Nanobody substitutions against a Negativicutes head decoration protein

Target, the head decoration protein from Negativicutes: MAELVQNVSSQNFDGLIGGTYPHLLTAGVTIVAGAGALKRGTVLGKVSASGKYTTADSSKTDGSQTGCAILINDVDASGEDDVVTEAYVAGMFNADKLIFGSSDTRAKQEDNLVLHNIYLTANH

Starting nanobody, numbered sequentially along the chain: EVQLVESGGGVVQPGGSLRLSCVASRIDYSLGIIAWYRQTPGNQRDWLATINTGGSTYYADSVKGRFTVSRDNAKNTVYLQMNSLRPEDTALYYCRDRFYDYWGQGTLVTVSS

Structure prediction before any mutation:
Amino acid sequence: MAELVQNVSSQNFDGLIGGTYPHLLTAGVTIVAGAGALKRGTVLGKVSASGKYTTADSSKTDGSQTGCAILINDVDASGEDDVVTEAYVAGMFNADKLIFGSSDTRAKQEDNLVLHNIYLTANH
Amino acid sequence: EVQLVESGGGVVQPGGSLRLSCVASRIDYSLGIIAWYRQTPGNQRDWLATINTGGSTYYADSVKGRFTVSRDNAKNTVYLQMNSLRPEDTALYYCRDRFYDYWGQGTLVTVSS
């Protein structure tokens, strides 16, 4: 629990975090095997049936169409196994540093993210 | 409930080819991320290949270059093309949907002269 809030300033080494309010919240997530190699800042969606995460894709209907988390660390889910990692589930982020799926944009996902307490700024 | 159904197994000579198919038992279920596995008696299932909904593919080193996974979303079918088959490829082959953790019953491939 204490480790969820530590290192906030060190977590902004790349400018992903856009502000100190609202506070960053993190949660453990499982990235489904086959999601591929994902970079920090990837917008994640949750597959409703399994509760596992993959890159959000607004064209889907399986639950992953709704961006709801931001990947904290690079992960490689291109092998056999799911990858357990952490994601931001609330906070203020620089939209320019987010990574959207190839068919997605900030415009398609921003309202979804706001509903999940993830707010976007155009600077920092 | 949804079950996956594999087909296309059979007996082939070394160096031969087979194409396996994976479909869902219900027409209203679209296949998610599909992984192929194989199992020999007394061993755990070995992962071979995965294809995601966007068509990106990932392979175990043991089959890279010989096996190709593909999908036809219009037919809701995933394929495993197996080329340059060897006797050690003899196994029961399964597909698995990673979104819902559905498995098939398996299709037998025998490579022998």
């Amino acid at each position: 629990m204490a480790e969820l809030v530590q290192n906030v300033s060190s977590q902004n080494f790349d400018g992903l975090i856009g502000g100190t309010y609202p506070h960053l919240l993190t949660a453990g997530v499982t990235i489904v095997a086959g999601a591929g190699a994902l970079k920090r800042g990837t917008v994640l969606g949750k597959v409703s049936a399994s509760g596992k995460y993959t890159t959000a894709d607004s064209s889907k209907t399986d639950g992953s169409q709704t961006g709801c988390a931001i990947l904290i660390n690079d992960v490689d889910a291109s092998g056999e196994d799911d990858v357990v990692t952490e994601a931001y589930v609330a906070g203020m982020f620089n939209a320019d540093k987010l990574i959207f799926g190839s068919s997605d944009t900030r415009a398609k996902q921003e309202d979804n993210l706001v509903l999940h307490n993830i707010y976007l700024t155009a600077n920092h | 409930e949804v079950q996956l159904v594999e087909s296309g197994g059979g007996v082939v000579q070394p160096g031969g080819s087979l194409r396996l198919s994976c479909v869902a038992s219900r027409i209203d279920y679209s296949l998610g991320i599909i992984a192929w596995y194989r199992q020999t008696p007394g061993n755990q299932r070995d992962w071979l290949a995965t294809i995601n909904t966007g068509g990106s593919t990932y392979y175990a080193d043991s089959v890279k270059g010989r096996f190709t996974v593909s999908r036809d979303n219009a037919k809701n079918t995933v394929y495993l093309q197996m080329n340059s088959l060897r006797p050690e490829d003899t196994a029961l082959y399964y597909c698995r949907d990673r979104f819902y953790d559905y498995w098939g019953q398996g299709t037998l491939v025998t490579v022998s002269s």

Every structure and every effect on binding described here is a computational prediction, and none has been measured.

1. We begin with R98Y and F99V in CDR3. Arg98 forms a salt bridge with target Asp82 and a hydrogen bond to the Glu80 backbone, despite lying near the positive Lys52. Phe99 packs on target Val32 and Val47, its backbone hydrogen-bonded to Ser50. The computed effect on binding is strongly unfavorable, so the starting design stays. No reliable pose emerges. Losing the charge or the nonpolar bulk could each be responsible.

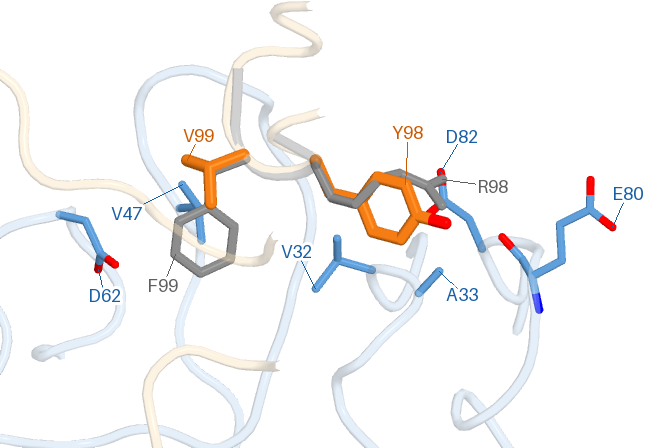
R98Y and F99V laid onto the earlier pose near target Val32, Val47, Glu80 and Asp82, with old side chains gray, new ones orange and target residues blue. The close-ups each come from a single predicted structure, whose polar contacts are dashed; the discussion ignores those that don't recur across predictions.

2. Next come F99P and Y100L, replacing the ring on target Val32 and Val47 and the tyrosine resting on target Ala49. The predicted interaction benefits, and both substitutions carry forward. Pro99 keeps the phenylalanine's contacts and Leu100 packs on target Val47, although binder Asn52 loses its hydrogen bond to the target's Gly34 backbone. Proline may stiffen the loop while still covering the valines, but the credit belongs to the pair.

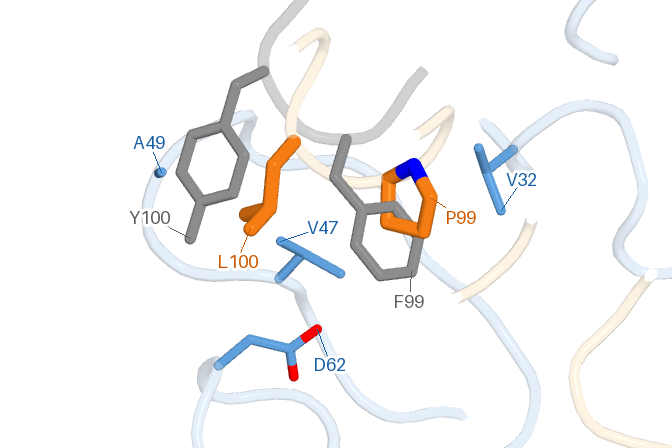
F99P and Y100L beside target Val32, Val47, Ala49 and Asp62.

3. G32Y replaces a CDR1 glycine that grazes target Lys60, while P99V replaces the proline on the two target valines. With these engineered in, the target is expected to find the nanobody a looser partner, and neither is kept. Tyr32 packs on target Asp62 and a few contacts appear elsewhere, but Val99 retains only target Val47, losing Val32 and the Ser50 hydrogen bond. Those losses may outweigh the gains.

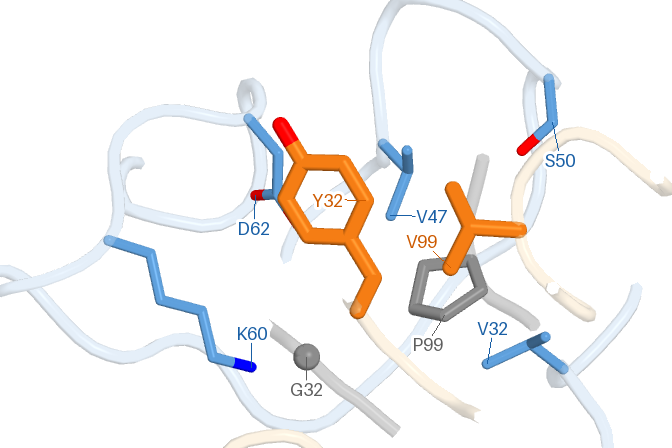
G32Y and P99V near target Val32, Val47, Ser50, Lys60 and Asp62.

4. I33V removes one methyl group from the CDR1 isoleucine that packs on target Gly34. The computational call is strongly unfavorable, and Ile33 stays. The variant has no dependable pose. Glycine offers only backbone to pack against, so perhaps isoleucine's reach and shape matter, though that one contact hardly explains so large an effect.

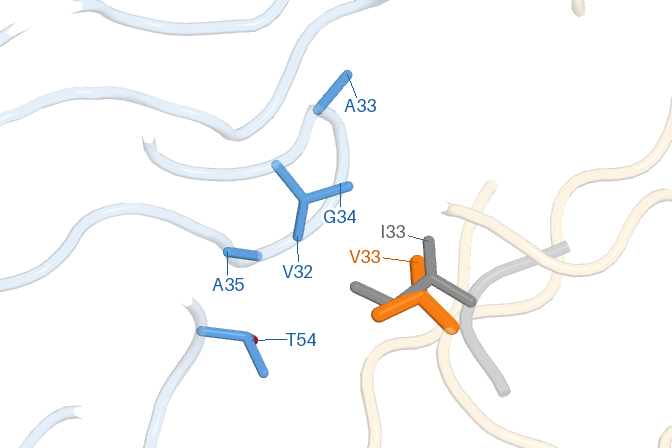
I33V beside target Val32, Ala33, Gly34 and Ala35.

5. Y58S removes the CDR2 ring lying on target Gly34, Gly36 and Ser78, and R98K changes the partner of target Glu80 and Asp82. The modelled interaction suffers badly, so the pair is dropped. The complex cannot be placed with confidence. Serine gives up a flat packing surface, while lysine keeps the charge but lacks arginine's spread of hydrogen-bond donors. Either might matter.

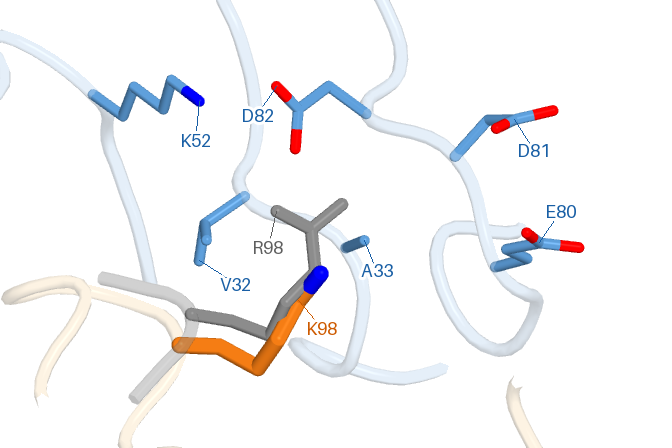
R98K near target Lys52, Glu80, Asp81 and Asp82.

6. I33R and Y58F alter two side chains that both pack on target Gly34. The prediction is a much looser partner, and the best design so far is unchanged. No trustworthy pose is found. A long, charged arginine seems the more disruptive change, but the loss of the tyrosine hydroxyl is not tested separately.

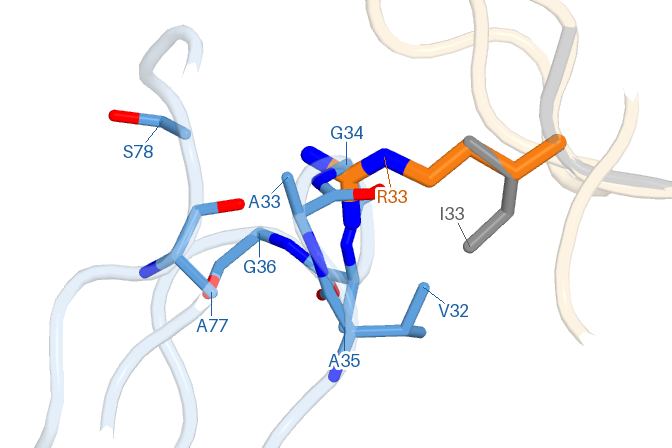
I33R laid onto the earlier pose near target Ala33, Gly34, Gly36 and Ser78.

7. Y58W enlarges the ring over target Gly34, Gly36 and Ser78. Its computed effect is strongly favorable, and it joins the best design so far. Trp58 keeps all three contacts and adds target Gly79. Binder Trp47, in the framework, and Thr50, in CDR2, both gain hydrogen bonds to that glycine's backbone, and Thr50 also packs on it. Glycine-rich loops leave their backbone exposed, so the broad indole probably lies flat across them and seats its neighbors better.

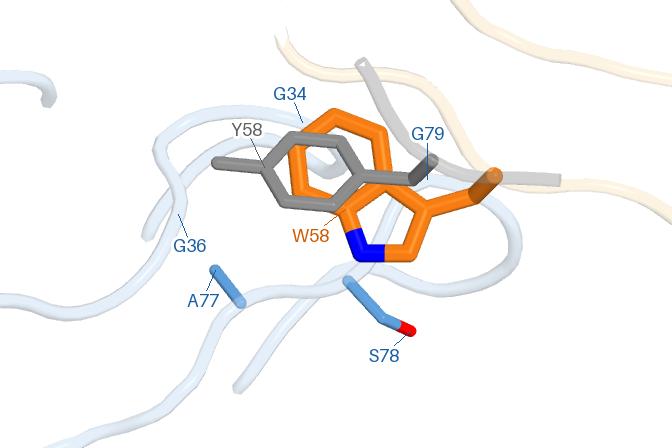
Y58W against target Gly34, Gly36, Ala77, Ser78 and Gly79.

8. I33Y changes the side chain on target Gly34, and T50S trims the threonine that packs on and hydrogen-bonds to target Gly79. The predicted interaction suffers heavily, and neither is retained. With no convincing pose, I can only suggest that tyrosine is too bulky here or that the threonine's methyl group is missed.

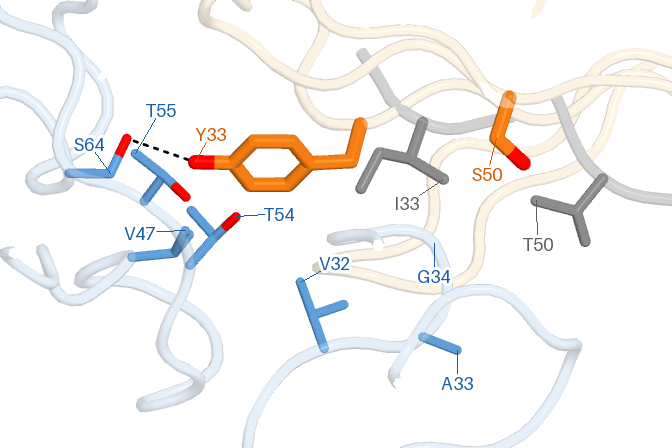
I33Y and T50S near target Val32, Ala33, Gly34 and Val47.

9. I33N puts a polar side chain against target Gly34, and L100M replaces a leucine that now only brushes target Val47, Ala49 and Asp62. The target is expected to find this a far looser partner, so both are discarded. Asn33 still touches target Gly34 and hydrogen-bonds to the Ala33 backbone, and Met100 packs on target Ala49. Binder Arg96 leaves the like-charged target Lys52, but Pro99 comes off target Val47. The new hydrogen bond may be poor compensation for nonpolar packing, though the contacts do not fully explain the drop.

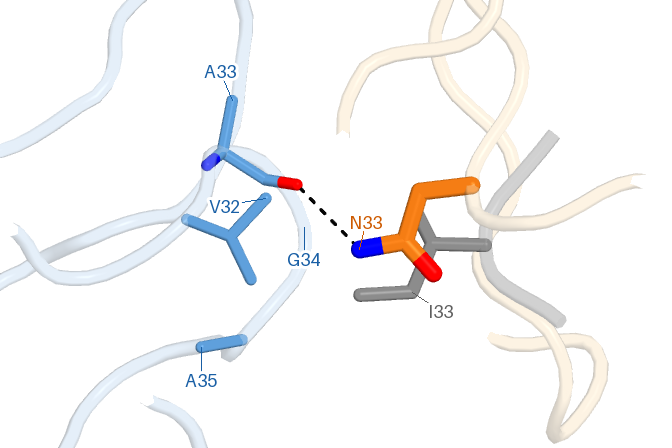
I33N beside target Val32, Ala33, Gly34 and Ala35.

10. N52L removes a CDR2 hydrogen bond to the target's Gly34 backbone, present again in the best design so far, and W58Y shrinks the ring spanning the target's glycine loops. The computational call is strongly unfavorable, and the pair is set aside. The nanobody adopts a different pose, with Leu52 on target Tyr119 and Tyr58 on target Glu110 and Val114, hydrogen-bonding to the glutamate. Weakening two holds on Gly34 together plausibly costs it the original site.

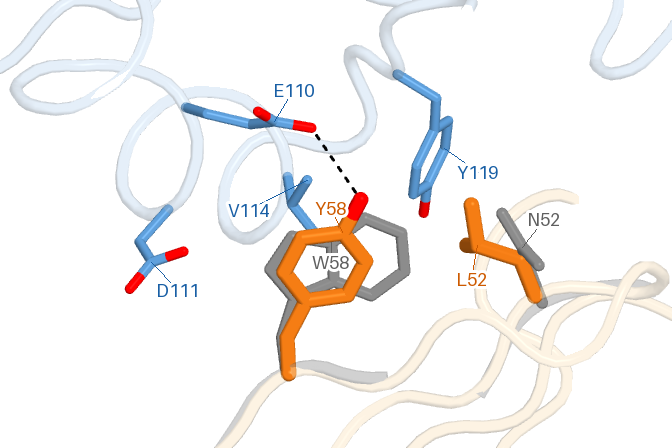
N52L and W58Y near target Glu110, Asp111, Val114 and Tyr119, with the old binder laid onto the variant's pose.

11. R98L replaces the arginine paired with target Asp82, and L100R puts an arginine where leucine skims target Val47, Ala49 and Asp62. The modelled interaction suffers severely, and neither carries forward. No pose is well supported. Leucine cannot make the salt bridge, and a positive charge two residues along apparently does not stand in for it.

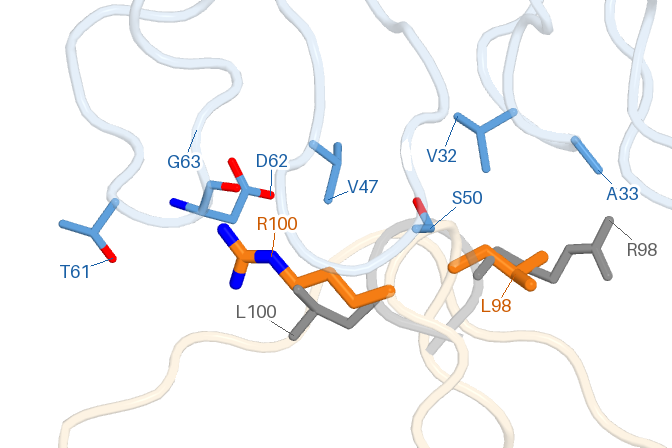
R98L and L100R laid onto the earlier pose near target Val32, Val47, Ser50 and Asp62.

12. T50L replaces the threonine hydrogen-bonded to target Gly79, and L100A shortens the lightly engaged leucine. The prediction is a looser partner, so the best design so far stands. Leu50 packs on target Ala33 and Gly34 instead, and Ala100 makes only glancing contacts. Binder Ile33 gains target Ala33, but Trp47 loses its bond to target Gly79 and Trp58 leaves target Gly36. The likelier cause is that leucine, larger and without a hydroxyl, disturbs the arrangement around Gly79.

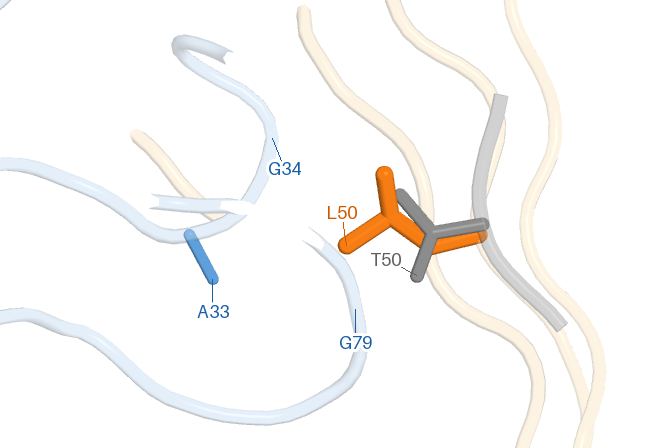
T50L beside target Ala33, Gly34 and Gly79.

13. P99N replaces the proline covering target Val32 and Val47. Its computed effect is strongly unfavorable, and Pro99 stays. Asn99 keeps the backbone bond to target Ser50 and adds a hydrogen bond to target Asp62, but packs on neither valine. Since both phenylalanine and proline cover that pair, nonpolar contact seems to be what matters here, perhaps helped by proline's rigidity.

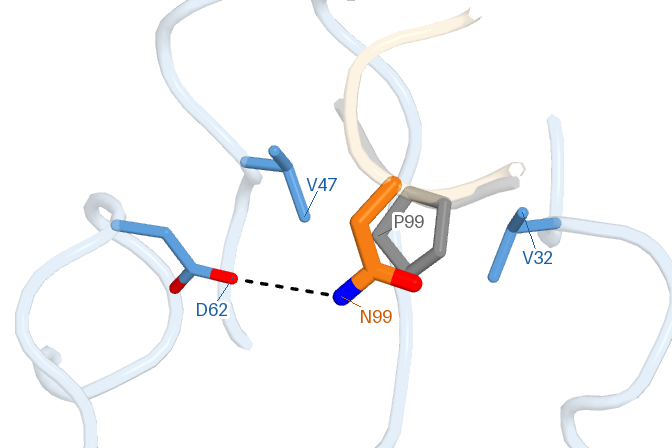
P99N near target Val32, Val47 and Asp62.

14. G32D gives a side chain to the glycine near target Lys60, and D101E lengthens a CDR3 aspartate that has no steady target contact. The predicted interaction benefits, and both are adopted. Asp32 forms a salt bridge with target Lys60, despite the nearby negative Asp62, and Glu101 forms one with target Lys52. The extra methylene probably supplies the reach, and the charge may offset binder Arg96 and Arg98 near that lysine. The two contributions cannot be separated.

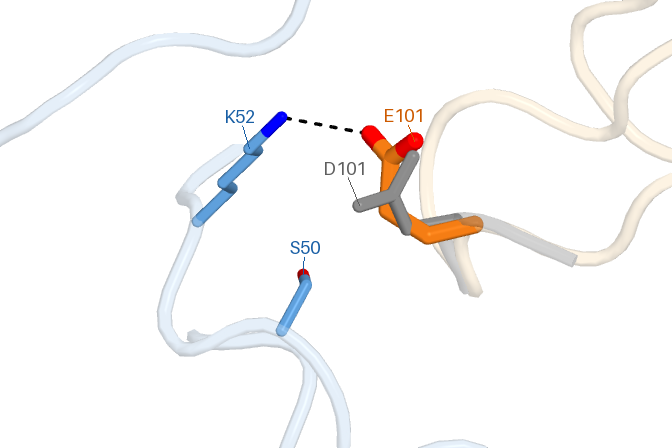
D101E beside target Ser50 and Lys52.

15. W58H puts a smaller, more polar ring where tryptophan spans target Gly34, Gly36, Ser78 and Gly79. The target is expected to find this a looser partner, and Trp58 is kept. His58 touches only target Ser78, hydrogen-bonding to its backbone. Binder Trp47 and Thr50 lose their bonds to target Gly79, and Trp47 its packing there. Histidine seems too small to bridge the two loops.

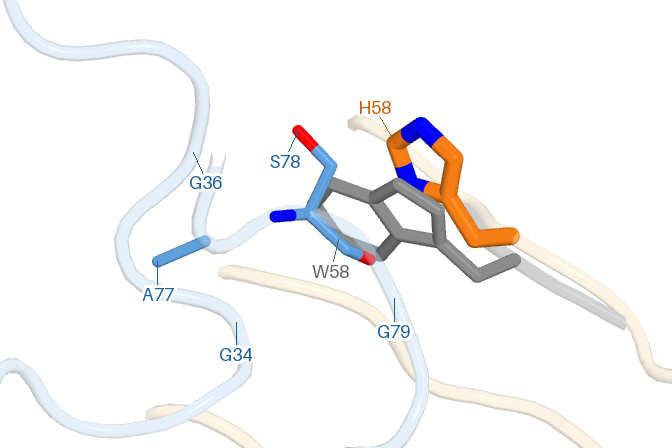
W58H against target Gly34, Gly36, Ser78 and Gly79.

16. W58Y, this time alone, returns tyrosine to the position covering those same loops. The computational call is strongly unfavorable, and it is not kept. Tyr58 packs only on target Gly34 and Ser78, while both hydrogen bonds to target Gly79 disappear, along with Thr50's packing. This mirrors step 7 and suggests that the indole supports its neighbors. Ring size alone cannot explain why tyrosine costs more than histidine, whose bond to target Ser78 may soften the loss.

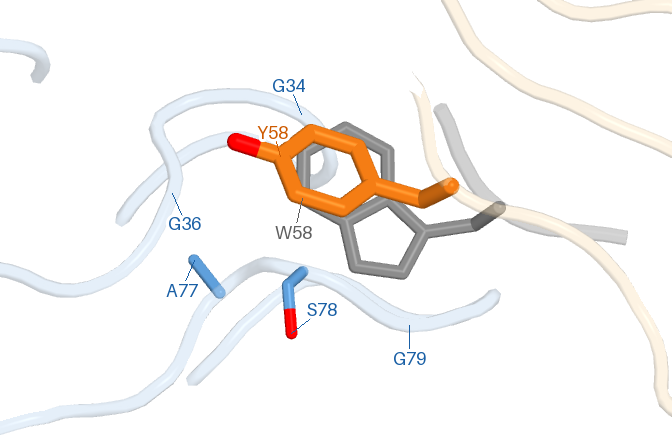
W58Y against target Gly34, Gly36, Ser78 and Gly79.

The overall best is the design from step 14, carrying G32D, Y58W, F99P, Y100L and D101E. It has a confidently modelled interface and is predicted to bind far better than the start.

Final sequence: EVQLVESGGGVVQPGGSLRLSCVASRIDYSLDIIAWYRQTPGNQRDWLATINTGGSTWYADSVKGRFTVSRDNAKNTVYLQMNSLRPEDTALYYCRDRPLEYWGQGTLVTVSS

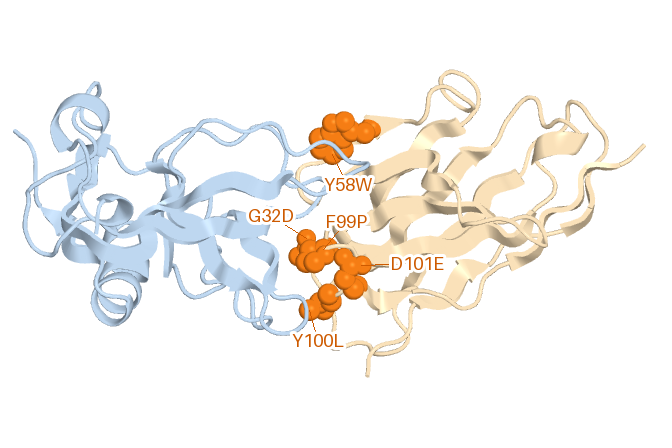
The whole final complex, with the target pale blue, the binder pale orange and side chains that differ from the start as orange spheres.

The predictions favor a binder that fits closely against the target's exposed loop backbone at Gly34, Gly36, Ser78 and Gly79. Binder Trp58 is the clearest preference, with Trp47 and Thr50 hydrogen-bonding to target Gly79, and Ile33 and Asn52 holding target Gly34. In CDR3, they favor a nonpolar residue such as Pro99 over target Val32 and Val47, and Arg98 facing target Asp82, although that arginine is only ever changed alongside another residue. Acidic side chains at binder positions 32 and 101 are favored as a pair, meeting target Lys60 and Lys52, while Leu100 makes little contact. They disfavor smaller rings at binder position 58, even a small trim of Ile33, and trading the packing at position 99 for a hydrogen bond.